Biochemist: The target is guanosine-3',5'-bis(diphosphate) 3'-pyrophosphohydrolase MESH1: SEAVQLLDAAHFAACKHSSQRRKDPECTPYINHPIGVAQILAQEGGITDLAVLQAALLHDTVEDTETTFSEIEERFGTEVRRMVEEVTDDKALPRMERKRLQIEHAAGASPGARLIKLADKLYNLRDLNRCTPQGWSEKRVQDYFLWASEVVKGLRGTHPALEEKLWLLFRERGIPE

The starting design is a 76-residue minibinder: GDDDDDDDFFDDDDEDEEDEAEWELMILKISARILASQIEDLEKNHGGSPEGRELIKALKAQYENVLREIAERENR

Computed backbone of the complex, before any changes:
């Protein structure tokens, strides 16, 4: 069933991220992020496409664990692997180049990857508003919002309801649409 | 700290001065585009009032300062 398939992806991601923590002061288990991204898509975005939801649950597994794209494709299929690949940064590149490429590649991403990118940004910006990461200044938080607004501009037209939620957050930080 | 990007949210724990300088330059360029857009919008909608003209003047001064800083960083 689709419920079983969603739980399979969630369990896989939880195992892969099992020793990882977010960098908030509470050291939140990392798995909360991909589950939260998928939850935003389903509950707030109304997204029921199984492949999109599975890709959201898996979207950091290749980037942040030993998981390979081949493993994703074998377990979850080609469509899921393609979306995960589109949302995975190339760790061989410097950090700033990866950030620049997220801006440049947003508009050309597939519809499912664009949805995941919107929900990923929405989750992270809400998390920044909830609690400043350890060692971050207010300027660093503001700069992150500025960068994220450029990524989201490239996603315009993807999902008006999710975009509106993001732009409310940007406006609260003085960043116009 | 570990330089591995375990979490996209927190991948800013790179401490390379050159990488940080390029990040700051990108942020300045984003700010310049936003200021230019705000000025254009205000000139269309509010440039006829004294309050609108004063705000536009302030934003233009800020915009010119940002452009100057961009130019300085690109010449290093």
């Amino acid at each position: 069933s689709e419920a079983v398939q969603l739980l399979d992806a969630a369990h896989f991601a939880a195992c892969k991220h099992s020793s990882q923590r977010r960098k908030d002061p509470e050291c939140t288990p990392y798995i909360n992020h991909p589950i939260g991204v998928a939850q935003i898509l389903a509950q707030e975005g109304g997204i029921t496409d199984l492949a999109v939801l599975q890709a959201a649950l898996l979207h950091d597994t290749v980037e942040d664990t030993e998981t390979t794209f081949s493993e994703i494709e074998e377990r979850f299929g080609t469509e899921v692997r393609r979306m995960v690949e589109e949302v995975t940064d190339d760790k061989a590149l410097p950090r700033m180049e990866r950030k620049r490429l997220q801006i440049e590649h947003a508009a050309g991403a597939s519809p499912g990857a664009r949805l995941i990118k919107l929900a990923d940004k929405l989750y992270n910006l809400r998390d920044l508003n909830r609690c400043t990461p350890q060692g971050w200044s207010e300027k660093r938080v503001q700069d992150y919002f500025l960068w994220a607004s450029e990524v989201v501009k490239g996603l315009r037209g993807t999902h008006p309801a999710l975009e509106e939620k993001l732009w409310l957050l940007f406006r609260e930080r003085g960043i116009p649409e | 700290g570990d330089d591995d990007d375990d979490d996209d949210f927190f991948d800013d724990d790179d401490e390379d001065e050159e990488d940080e300088a390029e990040w700051e330059l990108m942020i300045l360029k984003i700010s310049a585009r936003i200021l230019a857009s705000q000025i254009e919008d205000l000139e269309k909608n509010h440039g006829g009032s004294p309050e609108g003209r004063e705000l536009i003047k302030a934003l233009k001064a800020q915009y010119e300062n940002v452009l100057r800083e961009i130019a300085e960083r690109e010449n290093r």

Where do they meet?

Structural biologist: The binder's acidic N-terminal loop lies among target residues including Arg22, Arg98, Asn124 and Leu128. Its first helix runs from target Arg95 and Met96, past Trp147, to Pro176. Every structure and outcome here comes from computation, with no affinity measured. Each variant is compared with the template, the best design so far.

Biochemist: In that helix, binder Glu20 forms a salt bridge with target Arg95, and Glu22 rests against Met96. What about p.Glu20Asp with p.Glu22Gly?

Structural biologist: Computed binding is essentially unchanged, so the template stays. Asp20 keeps the bridge, while Gly22 only grazes Met96. The binder shifts and its Asp14 pairs with target Arg140, perhaps offsetting the lost packing.

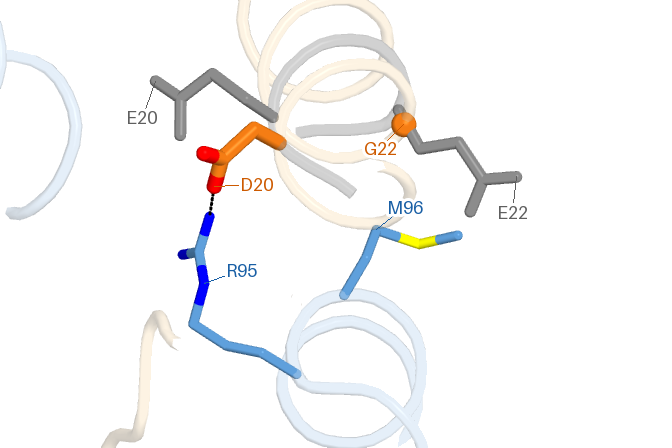
Substitutions p.Glu20Asp and p.Glu22Gly beside target Arg95 and Met96, with old side chains gray, new ones orange and target residues blue. These views use one predicted model apiece and draw its polar contacts as dashes; the discussion ignores those that don't recur across predictions.

Biochemist: Binder Glu15 has no stable partner, while Asp19 pairs with target Arg95 and hydrogen-bonds to the Met96 backbone. What do p.Glu15Leu and p.Asp19Glu do?

Structural biologist: The modelled interface improves, and this variant becomes the template. In a shifted pose, Leu15 lies against Arg95 and Met96, and Glu19 keeps the salt bridge without the backbone bond. Leucine plausibly covers the greasy parts of both target side chains, though either substitution could be responsible.

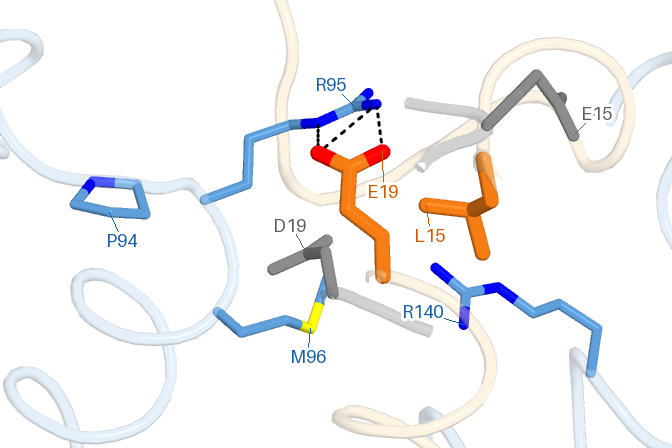
Substitutions p.Glu15Leu and p.Asp19Glu near target Arg95 and Met96.

Biochemist: Binder Phe9 now touches target Arg22, Asn124, Asp127, Leu128 and Pro133, and Asp14 makes a backbone hydrogen bond with Arg95. Suppose we take p.Phe9Leu and p.Asp14Asn?

Structural biologist: Computed binding holds level, and neither is kept. Leu9 settles on target Tyr144, Asn14 preserves the backbone bond, and binder Asp11 adds another to Arg95. The loop seems able to find alternative packing.

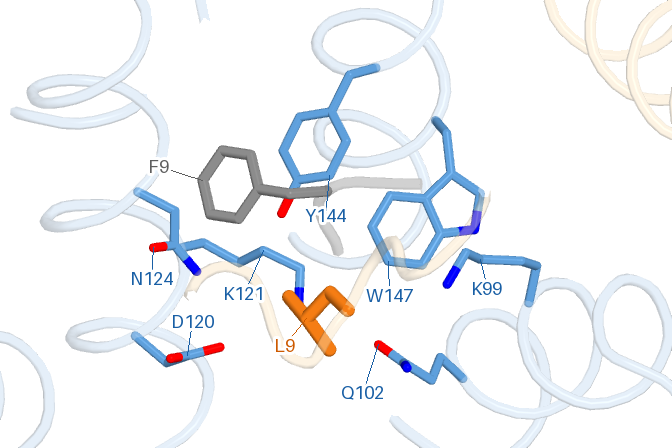
Substitution p.Phe9Leu with target Asn124, Tyr144 and Trp147, the old binder superposed on the new pose.

Biochemist: And p.Asp6Glu with p.Leu15His? Binder Asp6 has no lasting contact, while Leu15 covers target Arg95 and Met96.

Structural biologist: That variant is expected to be a weaker binder and is dropped. Glu6 brushes target Lys23 and Asp64, His15 finds no partner, and binder Trp23 loses Met96. Uncovering that hydrophobic patch is the likely cost.

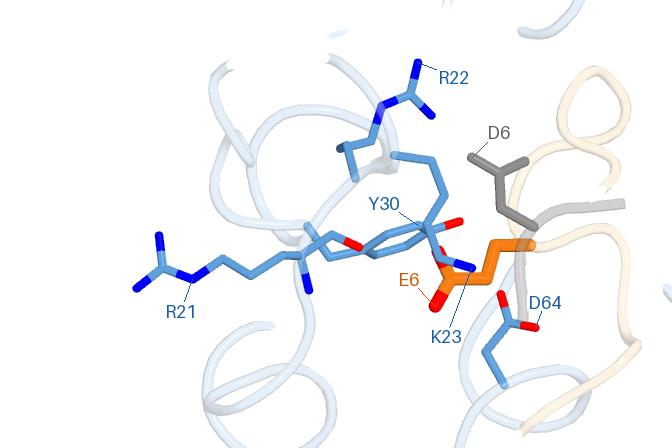
Substitution p.Asp6Glu near target Lys23 and Asp64.

Biochemist: Binder Ile30 sits on target Leu146, Trp147 and Glu150, and Ile34 on Pro176. What if p.Ile30Leu and p.Ile34Val accompany p.Phe9Leu in the loop?

Structural biologist: The modelled interface deteriorates, so the template stands. Leu9 touches only target Asn124, Leu30 adds Ile103 to its neighbors, and Val34 still reaches Pro176. Since p.Phe9Leu was tolerated earlier, the helix substitutions are suspects, although their contacts show no obvious defect.

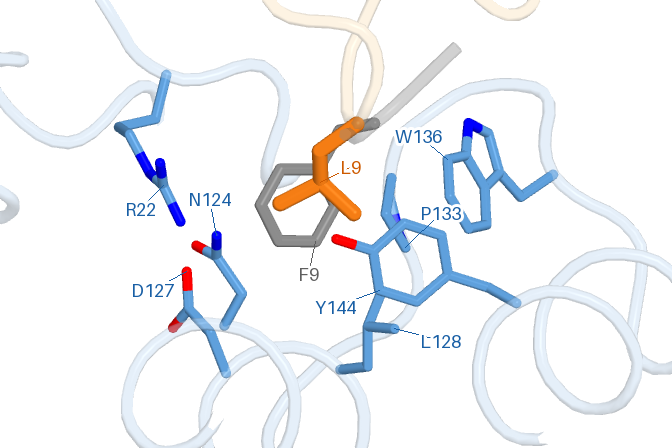
Substitution p.Phe9Leu among target Arg22, Asn124, Leu128 and Pro133.

Biochemist: Binder Phe10 leans on target Lys99, Leu15 on Arg95 and Met96, and Glu19 pairs with Arg95. How do p.Phe10Ile, p.Leu15Glu and p.Glu19Asn fare?

Structural biologist: Computed binding goes down, and they are discarded. The binder moves, leaving Ile10 barely reaching target Arg21, Glu15 skimming Arg95 and Arg140, and Asn19 unpartnered. Binder Trp23 again loses Met96. Giving up both packing and charge pairing around Arg95 probably hurts.

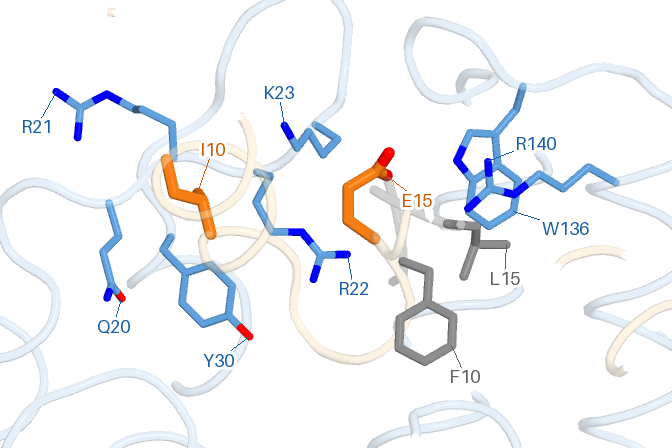
Substitutions p.Phe10Ile and p.Leu15Glu with target Arg21 and Arg140, the old binder superposed.

Biochemist: What about p.Phe9Val, p.Asp12Glu and p.Glu19Ile? Binder Phe9 lies on the patch around target Leu128, Asp12 pairs with Arg140, and Glu19 with Arg95.

Structural biologist: This is expected to be a much weaker binder, and the template remains. In an altered pose, Val9 meets target Asn124, Leu128 and Tyr144, Glu12 has no partner, and Ile19 rests on Met96. Both salt bridges are gone, and the new packing apparently cannot compensate.

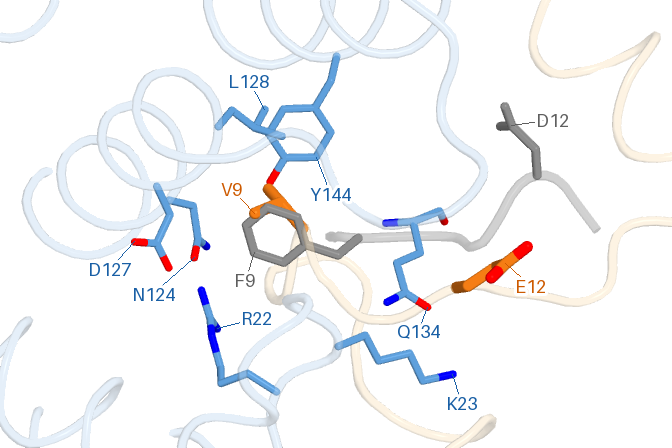
Substitutions p.Phe9Val and p.Asp12Glu with target Asn124, Leu128 and Tyr144.

Biochemist: Binder Glu22 contacts target Met96, and Glu24 touches nothing consistently. What happens with p.Glu22Asp and p.Glu24Tyr?

Structural biologist: The modelled interface deteriorates, so neither carries forward. Asp22 still meets Met96, and Tyr24 just grazes target Lys139. These contacts do not explain the decline.

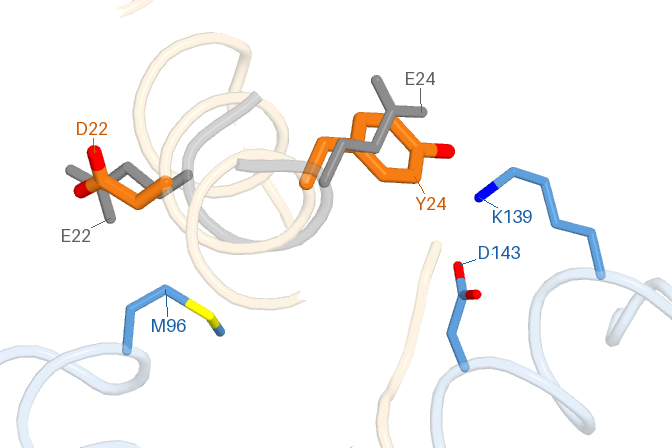
Substitutions p.Glu22Asp and p.Glu24Tyr near target Met96 and Lys139.

Biochemist: Binder Asp8 skims target Trp136, Phe9 occupies the Leu128 patch, and Arg33 pairs with Glu150. And p.Asp8Trp, p.Phe9Ser and p.Arg33Lys?

Structural biologist: Computed binding hardly moves, and we keep the template. With the binder repositioned, Trp8 covers target Arg22, Leu128 and Pro133 and bonds backbone to backbone with Lys23. Ser9 meets Tyr30, and Lys33 retains the bridge. Tryptophan seems to take over the phenylalanine's job.

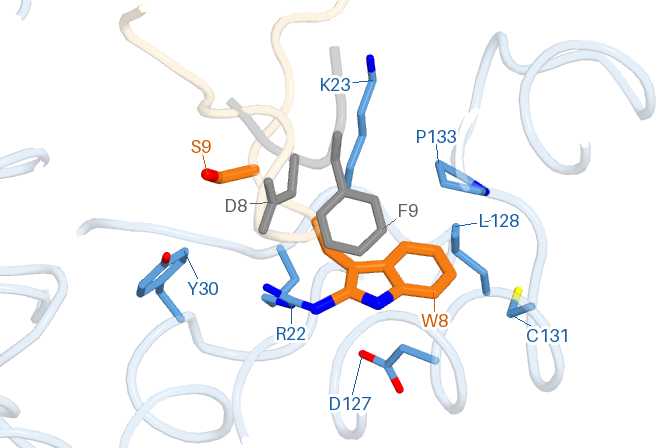
Substitutions p.Asp8Trp and p.Phe9Ser with target Arg22, Tyr30, Leu128 and Pro133, the old binder superposed.

Biochemist: Take p.Asp6Val, p.Leu15Asn and p.Glu19Arg. Binder Asp6 is free, while Leu15 and Glu19 engage the target's Arg95 and Met96 patch.

Structural biologist: Computed binding goes down sharply, and the variant is set aside. The pose changes: Val6 lands on target Asn124, Leu128 and Tyr144, while binder Phe9 leaves Arg22 and Leu128. Asn15 has no partner, and Arg19 lies on target Pro94. Losing the leucine and placing a positive charge near Arg95 probably both contribute.

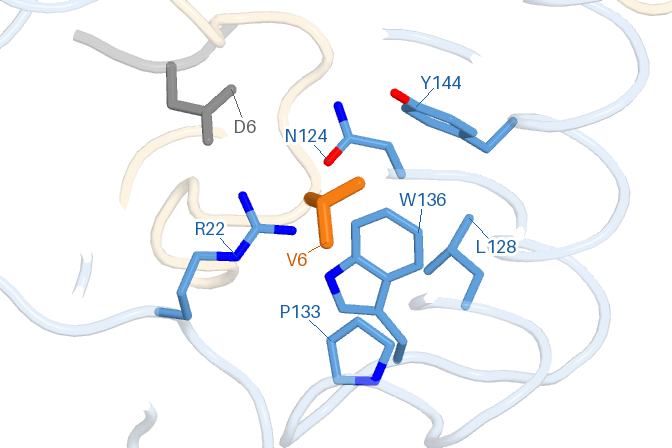
Substitution p.Asp6Val with target Asn124, Leu128 and Tyr144, the old binder superposed.

Biochemist: Binder Asp2 brushes target Arg95, Asp14 makes its backbone bond there, and Asp12 pairs with Arg140. What of p.Asp2His, p.Asp12Glu and p.Asp14Pro?

Structural biologist: The modelled interface is about the same, so the template is retained. His2 and Glu12 lack partners, Pro14 scarcely reaches Arg95, and binder Asp6 gains a backbone bond with target Lys91. The Arg140 bridge looks dispensable, which points toward positions 9 or 19 in the earlier p.Asp12Glu variant.

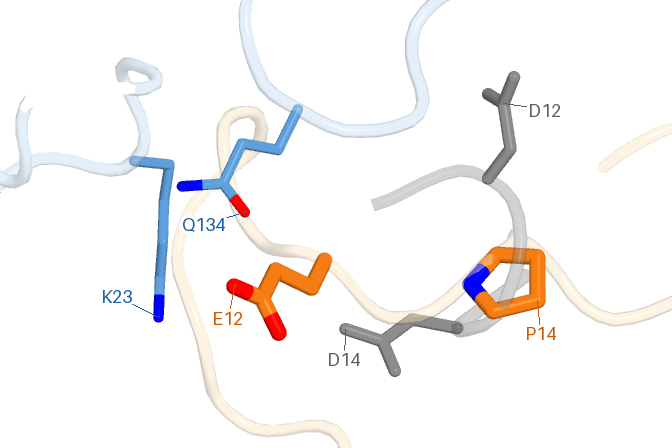
Substitutions p.Asp12Glu and p.Asp14Pro with target Lys23 and Gln134, the old binder superposed.

Biochemist: And p.Asp5Ser, p.Asp8Phe and p.Asp11Glu? Binder Asp5 has no regular contact, and Asp8 and Asp11 only graze target Trp136.

Structural biologist: There is no real change in computed binding, and none is adopted. Ser5 stays free, Phe8 skims target Arg21, Arg22 and Tyr30, and Glu11 approaches the like charges of Glu63 and Asp89. Binder Phe9 loses Leu128. This stretch seems loosely held enough to absorb the substitutions.

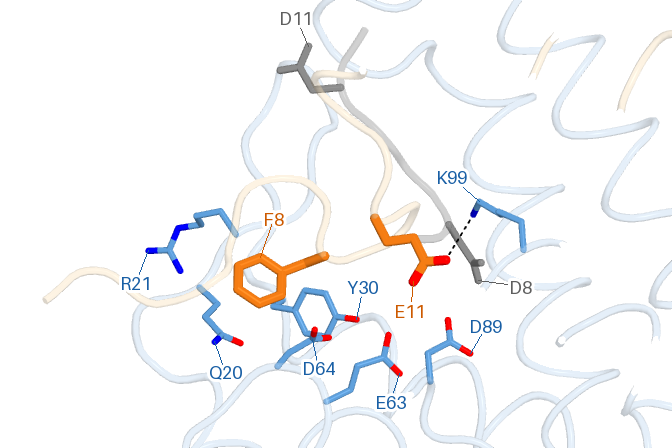
Substitutions p.Asp8Phe and p.Asp11Glu with target Arg21, Tyr30, Glu63 and Asp89, the old binder superposed.

Biochemist: Binder Asp7 sits near target Glu63, Asp8 by Trp136, and Glu19 pairs with Arg95. What do p.Asp7Gln, p.Asp8Val and p.Glu19Arg give?

Structural biologist: The modelled interface deteriorates badly, and the template stays. Gln7 and Val8 only brush the target around Arg21, and Arg19 barely reaches Pro94. As the binder shifts, its Met26 trades target Arg100 for Trp147. Leu15 is retained this time, strengthening the suspicion that charge reversal at position 19 is costly.

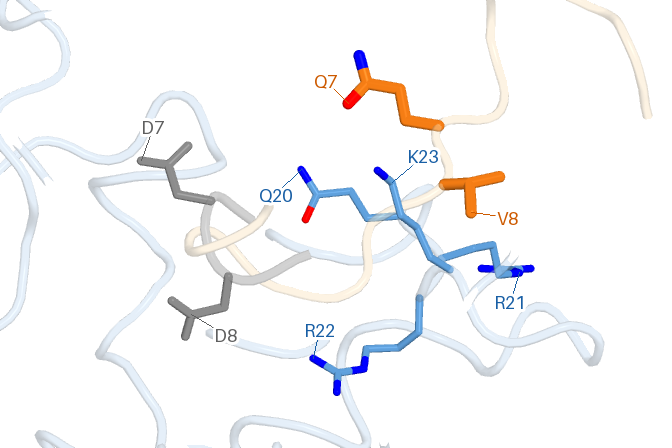
Substitutions p.Asp7Gln and p.Asp8Val near target Arg21 and Lys23, the old binder superposed.

Biochemist: What about p.Glu19Asp, at that Arg95 bridge, with p.Ile27Met, where the binder rests on target Asp143?

Structural biologist: We expect a weaker binder, so both are dropped. Asp19 keeps the bridge, and Met27 touches Asp143 and Leu146. Binder Trp23 gains a hydrogen bond to Asp143, while Glu24 pairs with target Lys139 but also nears Asp143. That repulsion, or aspartate's shorter reach, may matter, but the contacts do not settle it.

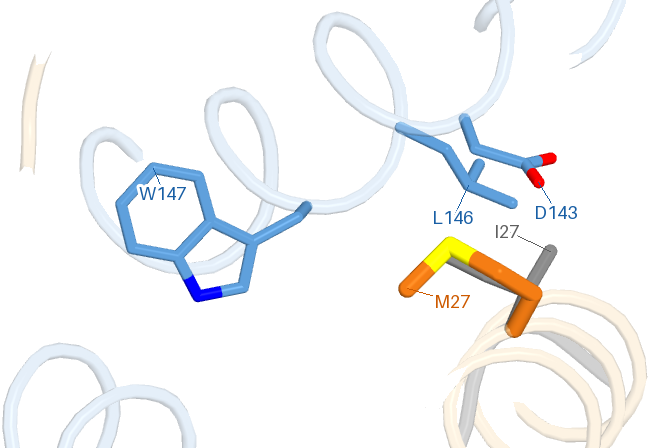
Substitution p.Ile27Met beside target Asp143, Leu146 and Trp147.

Biochemist: Consider p.Asp7Gly, p.Phe9Leu and p.Asp12Leu. Binder Asp7 is near target Glu63, Phe9 on the Leu128 patch, and Asp12 paired with Arg140.

Structural biologist: Computed binding goes up, making this the template. Gly7 lightly touches target Tyr30, Glu63 and Asp64. Leu9 nestles against Asn124, Leu128, Trp136 and Tyr144, while Leu12 contacts Lys99, Trp136 and Arg140, with a backbone bond to the last. Binder Asp8 now engages target Lys99, Lys121 and Trp147. Less repulsion and shared packing around Trp136 plausibly help, though no substitution is isolated.

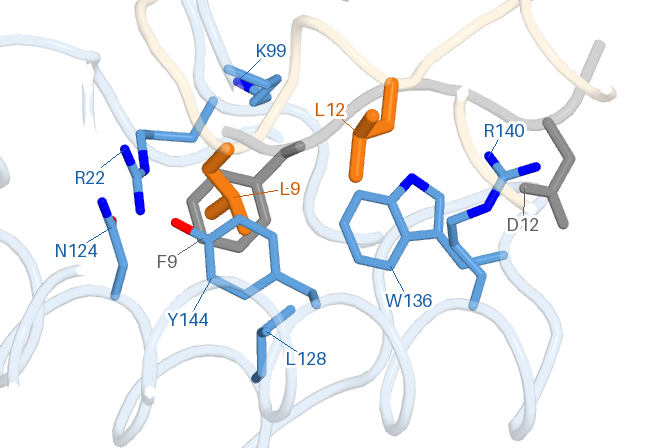
Substitutions p.Phe9Leu and p.Asp12Leu with target Leu128, Trp136, Arg140 and Tyr144.

Biochemist: Binder Asp6 now rests on target Tyr30, while Glu51 and Leu67, in the second helix, have no stable target contact. And p.Asp6Ser, p.Glu51Ala and p.Leu67Met?

Structural biologist: The modelled interface is comparable, and none is kept. Ser6 stays on Tyr30, suggesting that contact needs no charge, and Ala51 and Met67 remain unengaged. Binder Asp8 gains a hydrogen bond to target Gln102 but approaches Asp89.

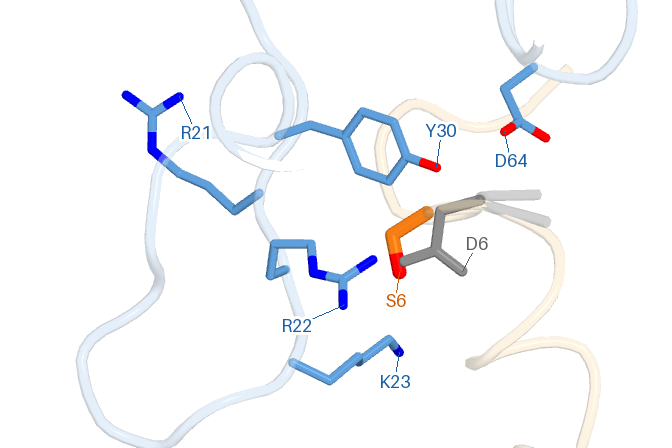
Substitution p.Asp6Ser near target Tyr30.

Biochemist: How about p.Asp5Glu, p.Ala21Arg and p.Arg73Lys? Binder Asp5 skims target Asp64 and Lys91, and the others have no partners.

Structural biologist: Computed binding stays about level, as does our choice of template. Glu5 makes the same glancing contacts, and Arg21 and Lys73 of the binder make none, which may explain the tolerance. Binder Asp8 and Ile30 lose target Trp147, and Ile30 also Leu146, without evident cost.

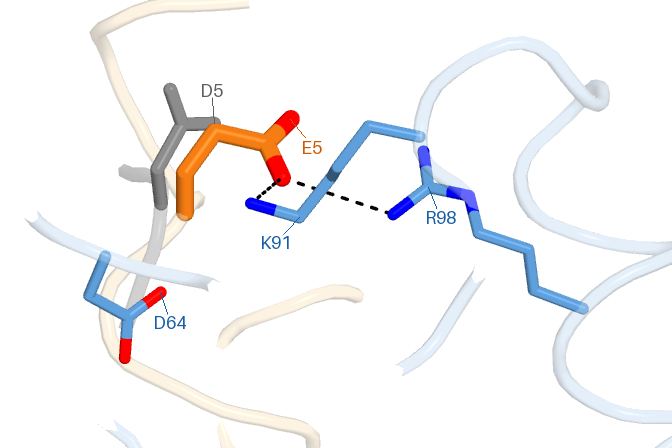
Substitution p.Asp5Glu near target Asp64, Lys91 and Arg98.

Biochemist: Binder Asp11 now pairs with target Arg98 and Lys99, touches Arg95 and lies near Asp89. Ile30 sits on Leu146, Trp147 and Glu150. What if p.Asp11Gln and p.Ile30Leu join p.Asp5Glu, beside Lys91?

Structural biologist: The variant is expected to be a weaker binder and is not kept. Gln11 hydrogen-bonds to target Glu63, Asp89 and Lys99 and keeps a backbone bond with Arg95, but the salt bridges vanish. Glu5 is free, Leu30 again adds Ile103, and binder Phe10 loses Pro133. The lost charge is a plausible cause, but p.Ile30Leu also appeared in an earlier decline.

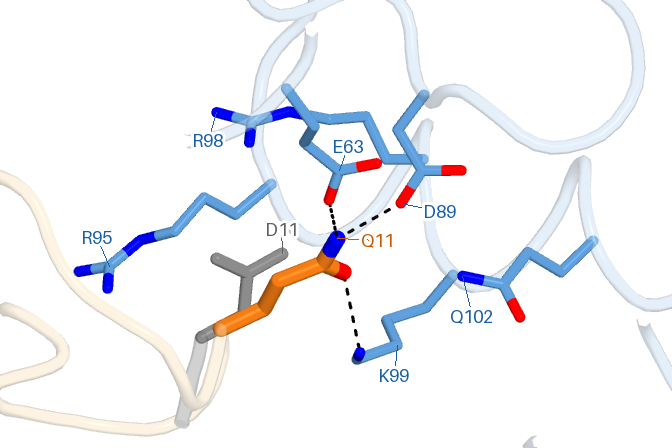
Substitution p.Asp11Gln among target Glu63, Asp89, Arg98 and Lys99.

Biochemist: Which design is best overall?

Structural biologist: The one carrying p.Asp7Gly, p.Phe9Leu, p.Asp12Leu, p.Glu15Leu and p.Asp19Glu. It is expected to be a far stronger binder than the starting design, and its interface is confidently predicted.

Its sequence is: GDDDDDGDLFDLDDLDEEEEAEWELMILKISARILASQIEDLEKNHGGSPEGRELIKALKAQYENVLREIAERENR

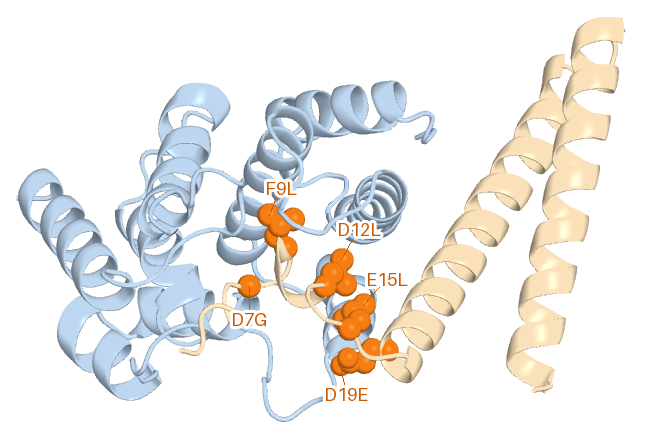
The final complex, with the target pale blue, the binder pale orange and side chains differing from the start as orange spheres.

Biochemist: So what does this target want?

Structural biologist: The predictions favor hydrophobic packing interspersed with well-placed acids. Binder Leu15 covers target Met96, and Glu19 pairs with Arg95. Leu9 and Leu12 gather around target Trp136, with a small, uncharged Gly7 near Glu63. Binder Asp8 and Asp11 meet the basic Lys121, Arg98 and Lys99.

Along the helix, binder Trp23 and Met26, never substituted, lie against target Met96 and Lys99, with Trp23 also reaching Trp147. Isoleucines at 27, 30 and 34 extend the packing toward target Pro176, and a positive side chain at binder position 33 pairs with Glu150.

The predictions disfavor polar residues at binder position 15 and losing the acid at 19, especially to arginine. More tentatively, they disfavor neutralizing Asp11 or replacing those isoleucines. Because the substitutions always come in groups, each of these preferences is an inference.